# A nanobody against Polynucleobacter glutathione peroxidase

The target is glutathione peroxidase from Polynucleobacter: MTFPRLQDEAPQNLCQYQSKVIMVVNTASFCGFSSQYEGLEKIYAKYQDQGFVVLGFPSNDFGHQEPGSNKAIADVCKNTYDVKFPMFAKSVVSGNNPNPLFKMLIAKTGTTPKWNFYKYSIDRNGNAIASFGSMTKPTSSSITNKIEKLLGEKVQ

The starting nanobody, numbered sequentially along its chain: QVQLQESGGGLVQAGGSLRLSCAASGSSLRIVQMDWDRQAPGKQRELVATIPDGGYAEYADSVKGRFTISRDNAKNTVYLQMNSLKPEDTAVYYCNAKALVSAVLVKDYWGQGTQVTVSS

Structure prediction before any mutation:
């Protein structure tokens, strides 16, 4: 799967994250949960050297809370939240035609995103394992325990 | 500026009910989410219920099925219906509004809090 990078729309093949534990998050700049960018950055910083990555997918699907351009989104991520994890260009993550990644995540987990800041965990073998709703903070024990368990598993 | 005033707290016996209200005033800002948080003595503040504008209500596991958050847009008021109350629900309950300010920032506005005490 290939997606445009947020900052310049350069195509990014997700195979570059092969063998990593991945957390996929649909995001929005003007959401009441947007402070979760800070917690996502904390877990990224804590676990990245162990093979963990966060992939952020901005979307205007919920509440029209991501109306701006990709440049405006990138400015919020950089200037307000100092986000270091990979972010992608704005896309559709719900409804009849979500982007291919969210289509797979929804099919494998049985959970469609119902609001901004849903989180999906993918193991080192590319299997979608769990989903977490908007109210679950990125630094919660339910999320960090899952990350640590998946990081301890061997690549097959 | 968003100003928030909670009401409806008090003393209630275990198994009883209370309805908290939070009236928002004094603002042309777009409120994108309303929350109820609580803080028991000696504990950290926790998010209990949330209702995003245009979204579905969500609840902490400890209150799911007992508490209901709702919103009356005509009155700019959010409610927390608390049923089947337990002594562990004893806390100060805070209303929180998250509002879009000035271009790109979502800012928190807090009420003063209302005490809920559940006796055994």
């Amino acid at each position: 799967m290939t997606f445009p990078r947020l900052q310049d729309e350069a195509p990014q093949n997700l195979c570059q994250y092969q063998s990593k534990v991945i957390m996929v998050v649909n995001t929005a700049s003007f959401c009441g949960f947007s402070s979760q960018y800070e917690g996502l950055e904390k877990i990224y910083a804590k676990y990245q050297d162990q093979g963990f990555v966060v992939l952020g997918f901005p979307s205007n699907d919920f509440g029209h809370q991501e109306p701006g351009s990709n440049k405006a989104i990138a400015d919020v991520c950089k200037n307000t939240y100092d986000v270091k994890f990979p972010m992608f260009a704005k896309s559709v993550v719900s409804g009849n035609n979500p982007n291919p990644l969210f289509k797979m995540l929804i099919a494998k987990t049985g959970t469609t995103p119902k609001w901004n800041f849903y989180k999906y965990s993918i193991d080192r073998n590319g299997n979608a394992i769990a989903s977490f709703g908007s109210m679950t903070k990125p630094t919660s024990s339910s999320i960090t325990n899952k990350i640590e368990k998946l990081l301890g598993e061997k690549v097959q | 500026q968003v100003q928030l005033q909670e009401s409806g707290g008090g003393l209630v016996q275990a198994g009883g009910s209370l309805r908290l209200s939070c009236a928002a005033s004094g603002s042309s800002l777009r409120i994108v989410q309303m929350d109820w948080d609580r803080q028991a003595p000696g504990k950290q503040r926790e998010l209990v219920a949330t209702i995003p504008d245009g979204g579905y209500a969500e609840y902490a596991d400890s209150v799911k099925g007992r508490f209901t958050i709702s919103r009356d847009n005509a009155k700019n008021t959010v409610y927390l219906q608390m049923n089947s109350l337990k002594p562990e629900d004893t806390a100060v309950y805070y209303c929180n509004a998250k509002a879009l300010v000035s271009a790109v920032l979502v800012k928190d506005y807090w009420g003063q809090g209302t005490q809920v005490t559940v006796s055994s």

Nothing here is measured; the structures and all changes in binding are computed predictions.

## CDR3 beside target F30

The first mutant combines A103T and V106T in CDR3, where A103 grazes target F30 and V106 rests against it. Predicted affinity is much lower, so the starting design remains the template, the best design so far. The mutant cannot be placed reliably. Hydroxyls may be unwelcome beside a phenyl ring, though either swap could be responsible.

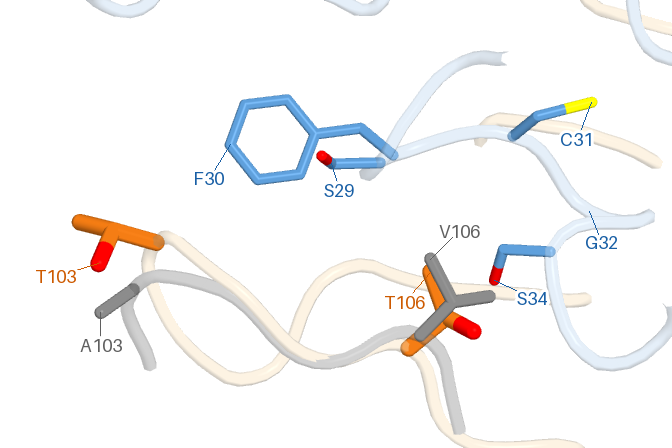
V106T and A103T near target F30 and G32, with old side chains gray, new ones orange and target residues blue. Only one of the repeated predictions is pictured each time, with dashes for its possible hydrogen bonds; only those that persist from model to model count as bonds in the text.

Y59D changes a CDR2 residue at the edge of target M135, and L100D a CDR3 leucine lying against target F30. The pair lowers predicted affinity and is dropped. No dependable complex emerges, but a carboxylate would plausibly be a poor substitute for leucine against an aromatic face.

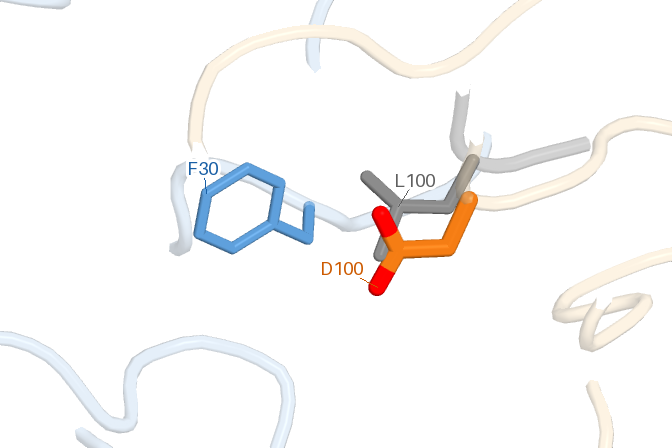
L100D beside target F30.

## CDR2 and its neighbours at target W115 and M135

E58D shortens a side chain resting on target M135. With it come Y59H and L105V, at positions that only brush target M135 and T80, respectively. Predicted affinity is higher, and all three swaps enter the template. D58 and H59 keep their predecessors' contacts, while V105 has no steady partner, so the contacts do not explain the gain.

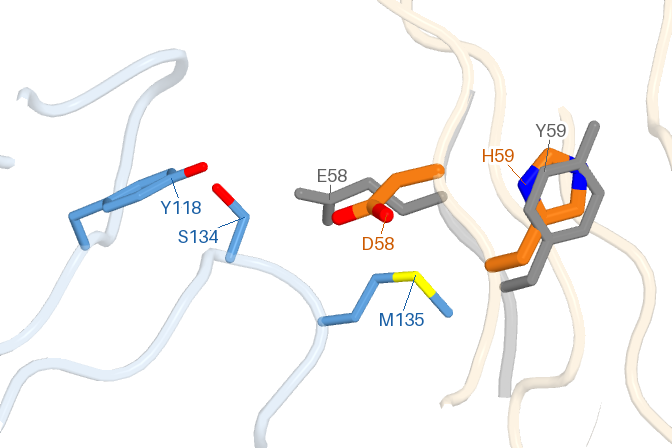
E58D and Y59H near target Y118, S134 and M135.

P52G removes a ring that sits against target W115, while D58N neutralizes the residue on target M135. This mutant has far lower predicted affinity than the template. Its placement is uncertain. Glycine may give up nonpolar contact and loosen CDR2, but the lost charge could also matter.

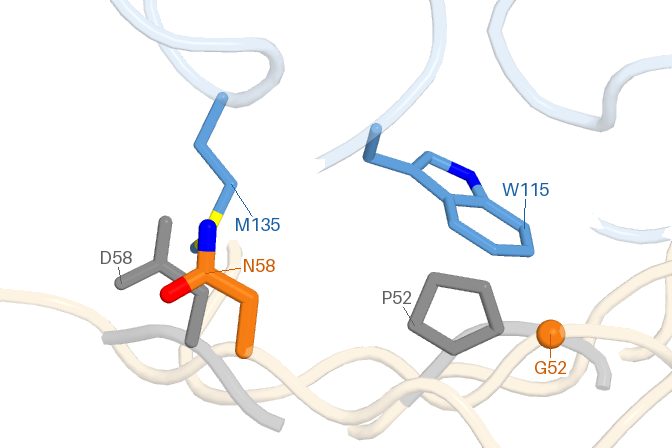
P52G and D58N near target W115 and M135.

In CDR1, Q33 lies against target G32 and F33, and in CDR2, G54 just reaches target W115. Q33W and G54F put aromatic rings at both sites. Predicted affinity falls steeply, and the template stands. With no trustworthy structure for the complex, crowding by the rings is only a reasonable guess.

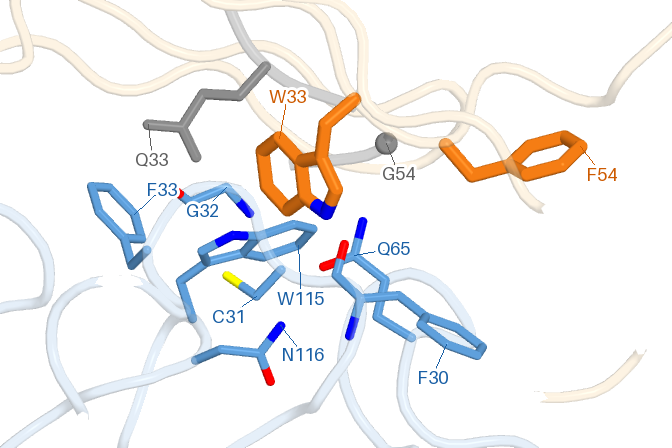
Q33W and G54F among target residues including G32, F33 and W115.

P52A takes away the proline on target W115, and V106P introduces one in place of the valine on target F30. Predicted affinity is much higher, making this the new template. Both positions keep their partners, and contacts appear elsewhere: binder Q33 hydrogen-bonds to the backbone of target G32, binder Y56 meets target W115, and binder V105 meets target T80. Alanine may let CDR2 settle while proline restrains CDR3 in a useful shape, but their contributions cannot be separated.

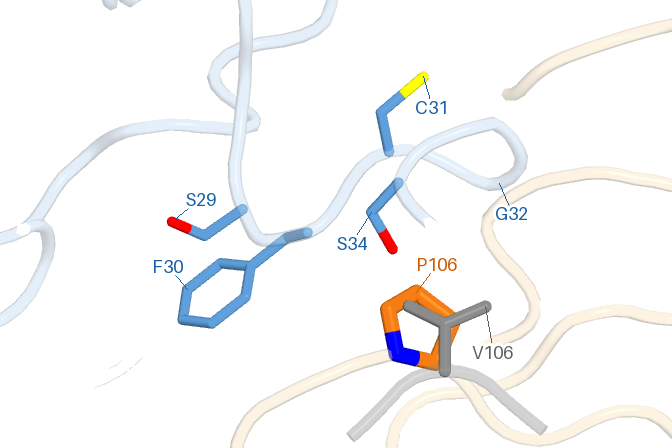
V106P beside target S29, F30, C31, G32 and S34.

The next mutant carries T50G, D53R and Y56E. In the template, T50 contacts target F33 and M135, D53 skims target W115, and Y56 leans on that same tryptophan. The result is a much lower predicted affinity, and none is kept. G50 only grazes target W115 and R53 finds no lasting partner, although E56 still contacts that ring and binder D58 now joins it. Losing the side chain at 50 and replacing an aromatic ring with a charge probably leave this hydrophobic patch poorly covered.

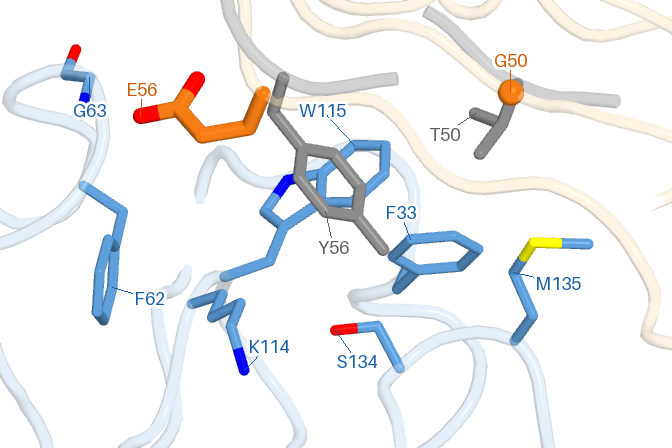
T50G and Y56E near target F33, K114, W115 and M135.

Y56Q, D58N and P106F alter the residues lying on target W115, M135 and F30, respectively. Predicted affinity ends up far below the template's, and no clear binding mode is found. The mutant gives up an aromatic contact, a charge and proline's backbone restraint, any of which might account for the loss.

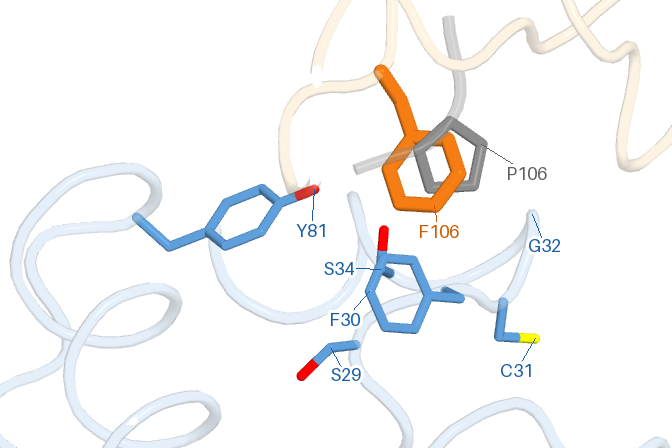
P106F near target F30, G32 and Y81.

A52G removes the methyl group against target W115, paired with D58N at the contact with target M135. The template stays, since predicted affinity is again much lower. The new contacts cannot be read with confidence. These are the same two residues that appeared together earlier, so their separate effects remain unknown.

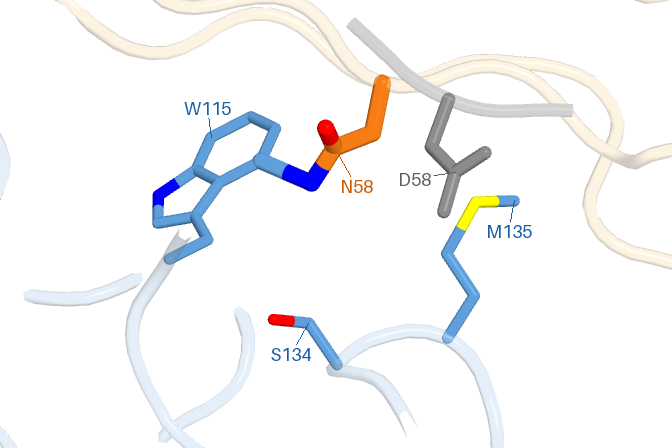
D58N near target W115, S134 and M135.

T50M lengthens the side chain on target F33 and M135, while V104K replaces a valine that by now only brushes target S29, F30 and V76. Predicted affinity rises, and the template takes both swaps. M50 keeps the same two partners, and K104 makes slight contact with target F30. Binder Y56 gains target K114, while binder Q33 loses its hydrogen bond. A flexible, nonpolar methionine may fill the patch better than threonine, though the lysine could contribute too.

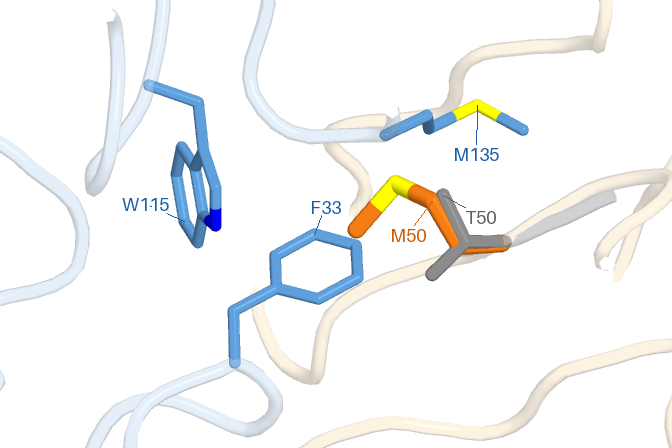
T50M among target F33, W115 and M135.

## The binding loops from target Y81 to K114

Y56W enlarges the ring against target K114 and W115, and P106Q replaces the proline on target F30. Together they give lower predicted affinity and are set aside. W56 holds both partners, while Q106 lies against target G32 and hydrogen-bonds to its backbone. Binder K104 gains a salt bridge to target D75 and a backbone hydrogen bond with target T80, but binder V105 leaves target T80 and Y81. The added polar contacts apparently do not repay the lost nonpolar packing.

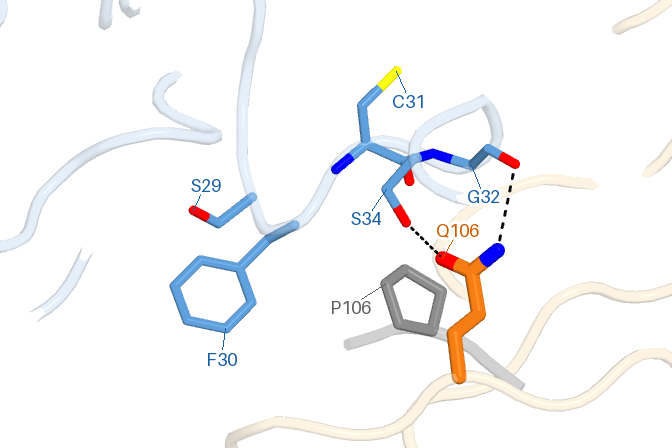
P106Q beside target F30, C31 and G32.

V105T adds a hydroxyl where valine meets target T80 and Y81, and P106R puts a long, charged side chain at the contact with target F30. Predicted affinity drops far below that of the template. The mutant has no reliable placement; both swaps may bring too much polarity to contacts that were made by hydrocarbon.

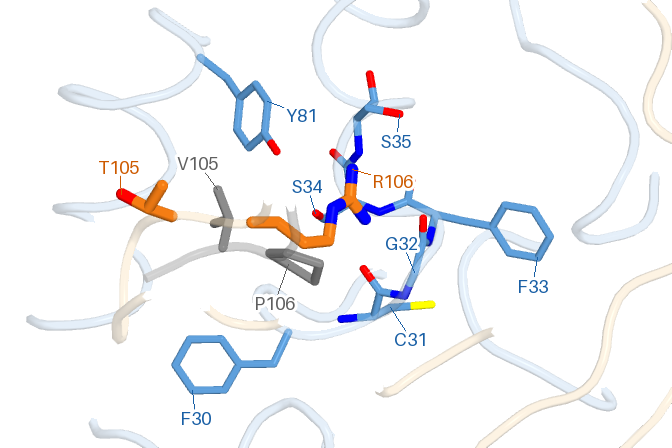
P106R and V105T near target F30, G32 and Y81, with the mutant laid onto the template's pose.

A52M, D58V and K104R come together, changing residues that sit on target W115, sit on target M135 and skim target F30, respectively. Much lower predicted affinity rules the set out. The geometry is unresolved, but methionine may be too large for a site that accepts alanine and proline, or the acid at 58 may be missed.

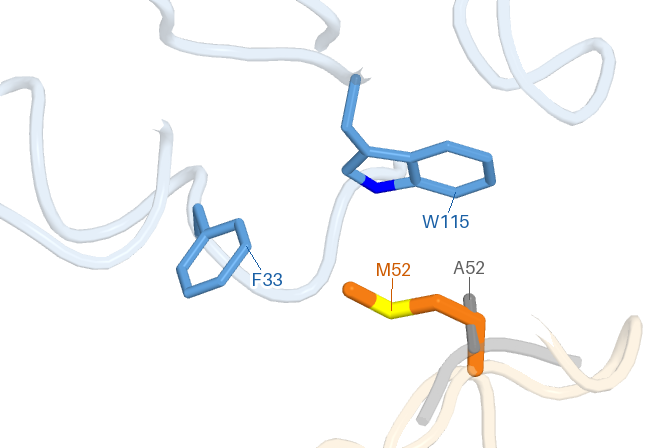
A52M near target F33 and W115.

Q33M replaces the amide against target G32 and F33, and H59L changes a residue on the fringe of target M135. Predicted affinity is lower, leaving the template unchanged. Both new side chains have the same partners as the old ones, so the contacts offer no explanation.

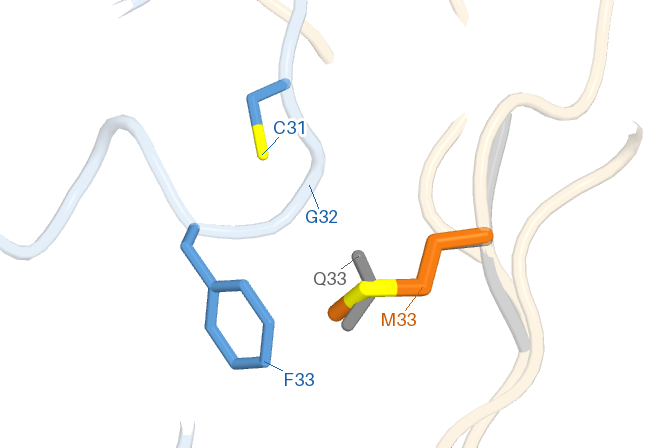
Q33M beside target C31, G32 and F33.

Y56D puts a short acid in place of the ring on target K114 and W115, while V105F enlarges the valine on target T80 and Y81. The loss in predicted affinity is large, and neither swap is retained. D56 keeps only a glancing contact with target K114, F105 lies on target P67 instead, and binder M50 reaches target W115. This suggests a shifted binding mode, perhaps because the tyrosine anchor is gone or phenylalanine does not fit the valine's site.

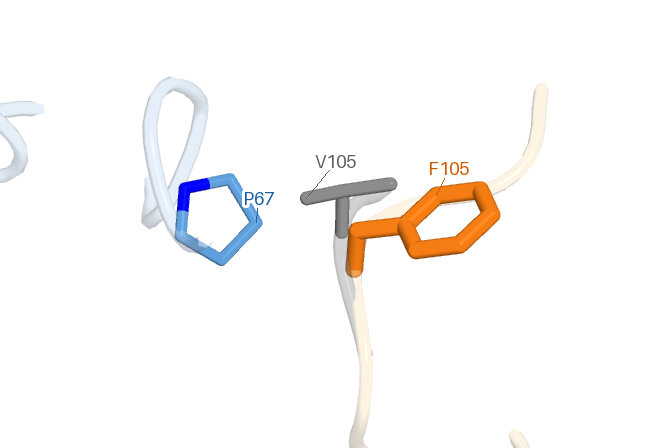
V105F near target P67, with the template laid onto the mutant's pose.

G55R changes a position with no steady target partner. Alongside it, V105L and P106V restore the starting residues where the template contacts target T80, Y81 and F30. This mutant comes out lower in predicted affinity. V106 still meets target F30, but neither R55 nor L105 holds a contact. Binder K104 gains a salt bridge to target D75 and contact with target V76, which seem insufficient to offset the lost packing at 105, the missing proline or any cost of replacing the glycine.

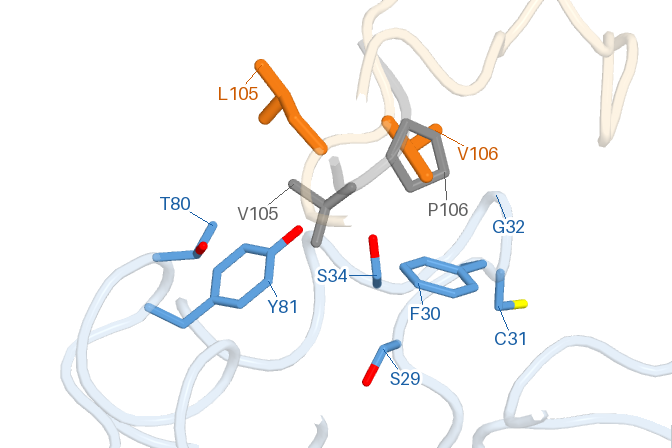
P106V and V105L near target F30, T80 and Y81.

## The whole interface

The best design is the template that emerged with T50M and V104K: QVQLQESGGGLVQAGGSLRLSCAASGSSLRIVQMDWDRQAPGKQRELVAMIADGGYADHADSVKGRFTISRDNAKNTVYLQMNSLKPEDTAVYYCNAKALVSAKVPKDYWGQGTQVTVSS

It differs from the start by T50M, P52A, E58D, Y59H, V104K, L105V and V106P. Its predicted affinity is much higher, and its interface is modelled with confidence.

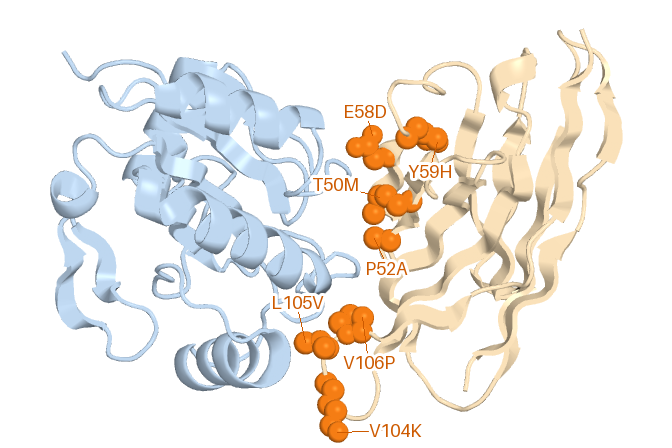
The final complex, with the target pale blue, the binder pale orange and side chains that differ from the start as orange spheres.

The predictions favor nonpolar cover for the target's aromatic residues and methionine, although every mutant combines swaps, so preferences at single positions are inferences. On one side, binder L47 and M50 cover target F33 and M135, while a compact A52 and an aromatic Y56 meet target W115, the tyrosine also reaching target K114. Every template keeps an acid at binder position 58, beside target M135.

On the other side, binder L100 and P106 lie against target F30, and the small, branched V105 fits target T80 and Y81. Binder Q33 and K98 contact target G32, with glutamine favored over the alternatives tried at 33.

The predictions disfavor combinations that put glycine at binder position 50 or 52, bulk at 33 or 52, an acid at 56 or 100, or polar side chains at 105 and 106. They also favor keeping the CDR3 packing over trading it for extra hydrogen bonds or a salt bridge.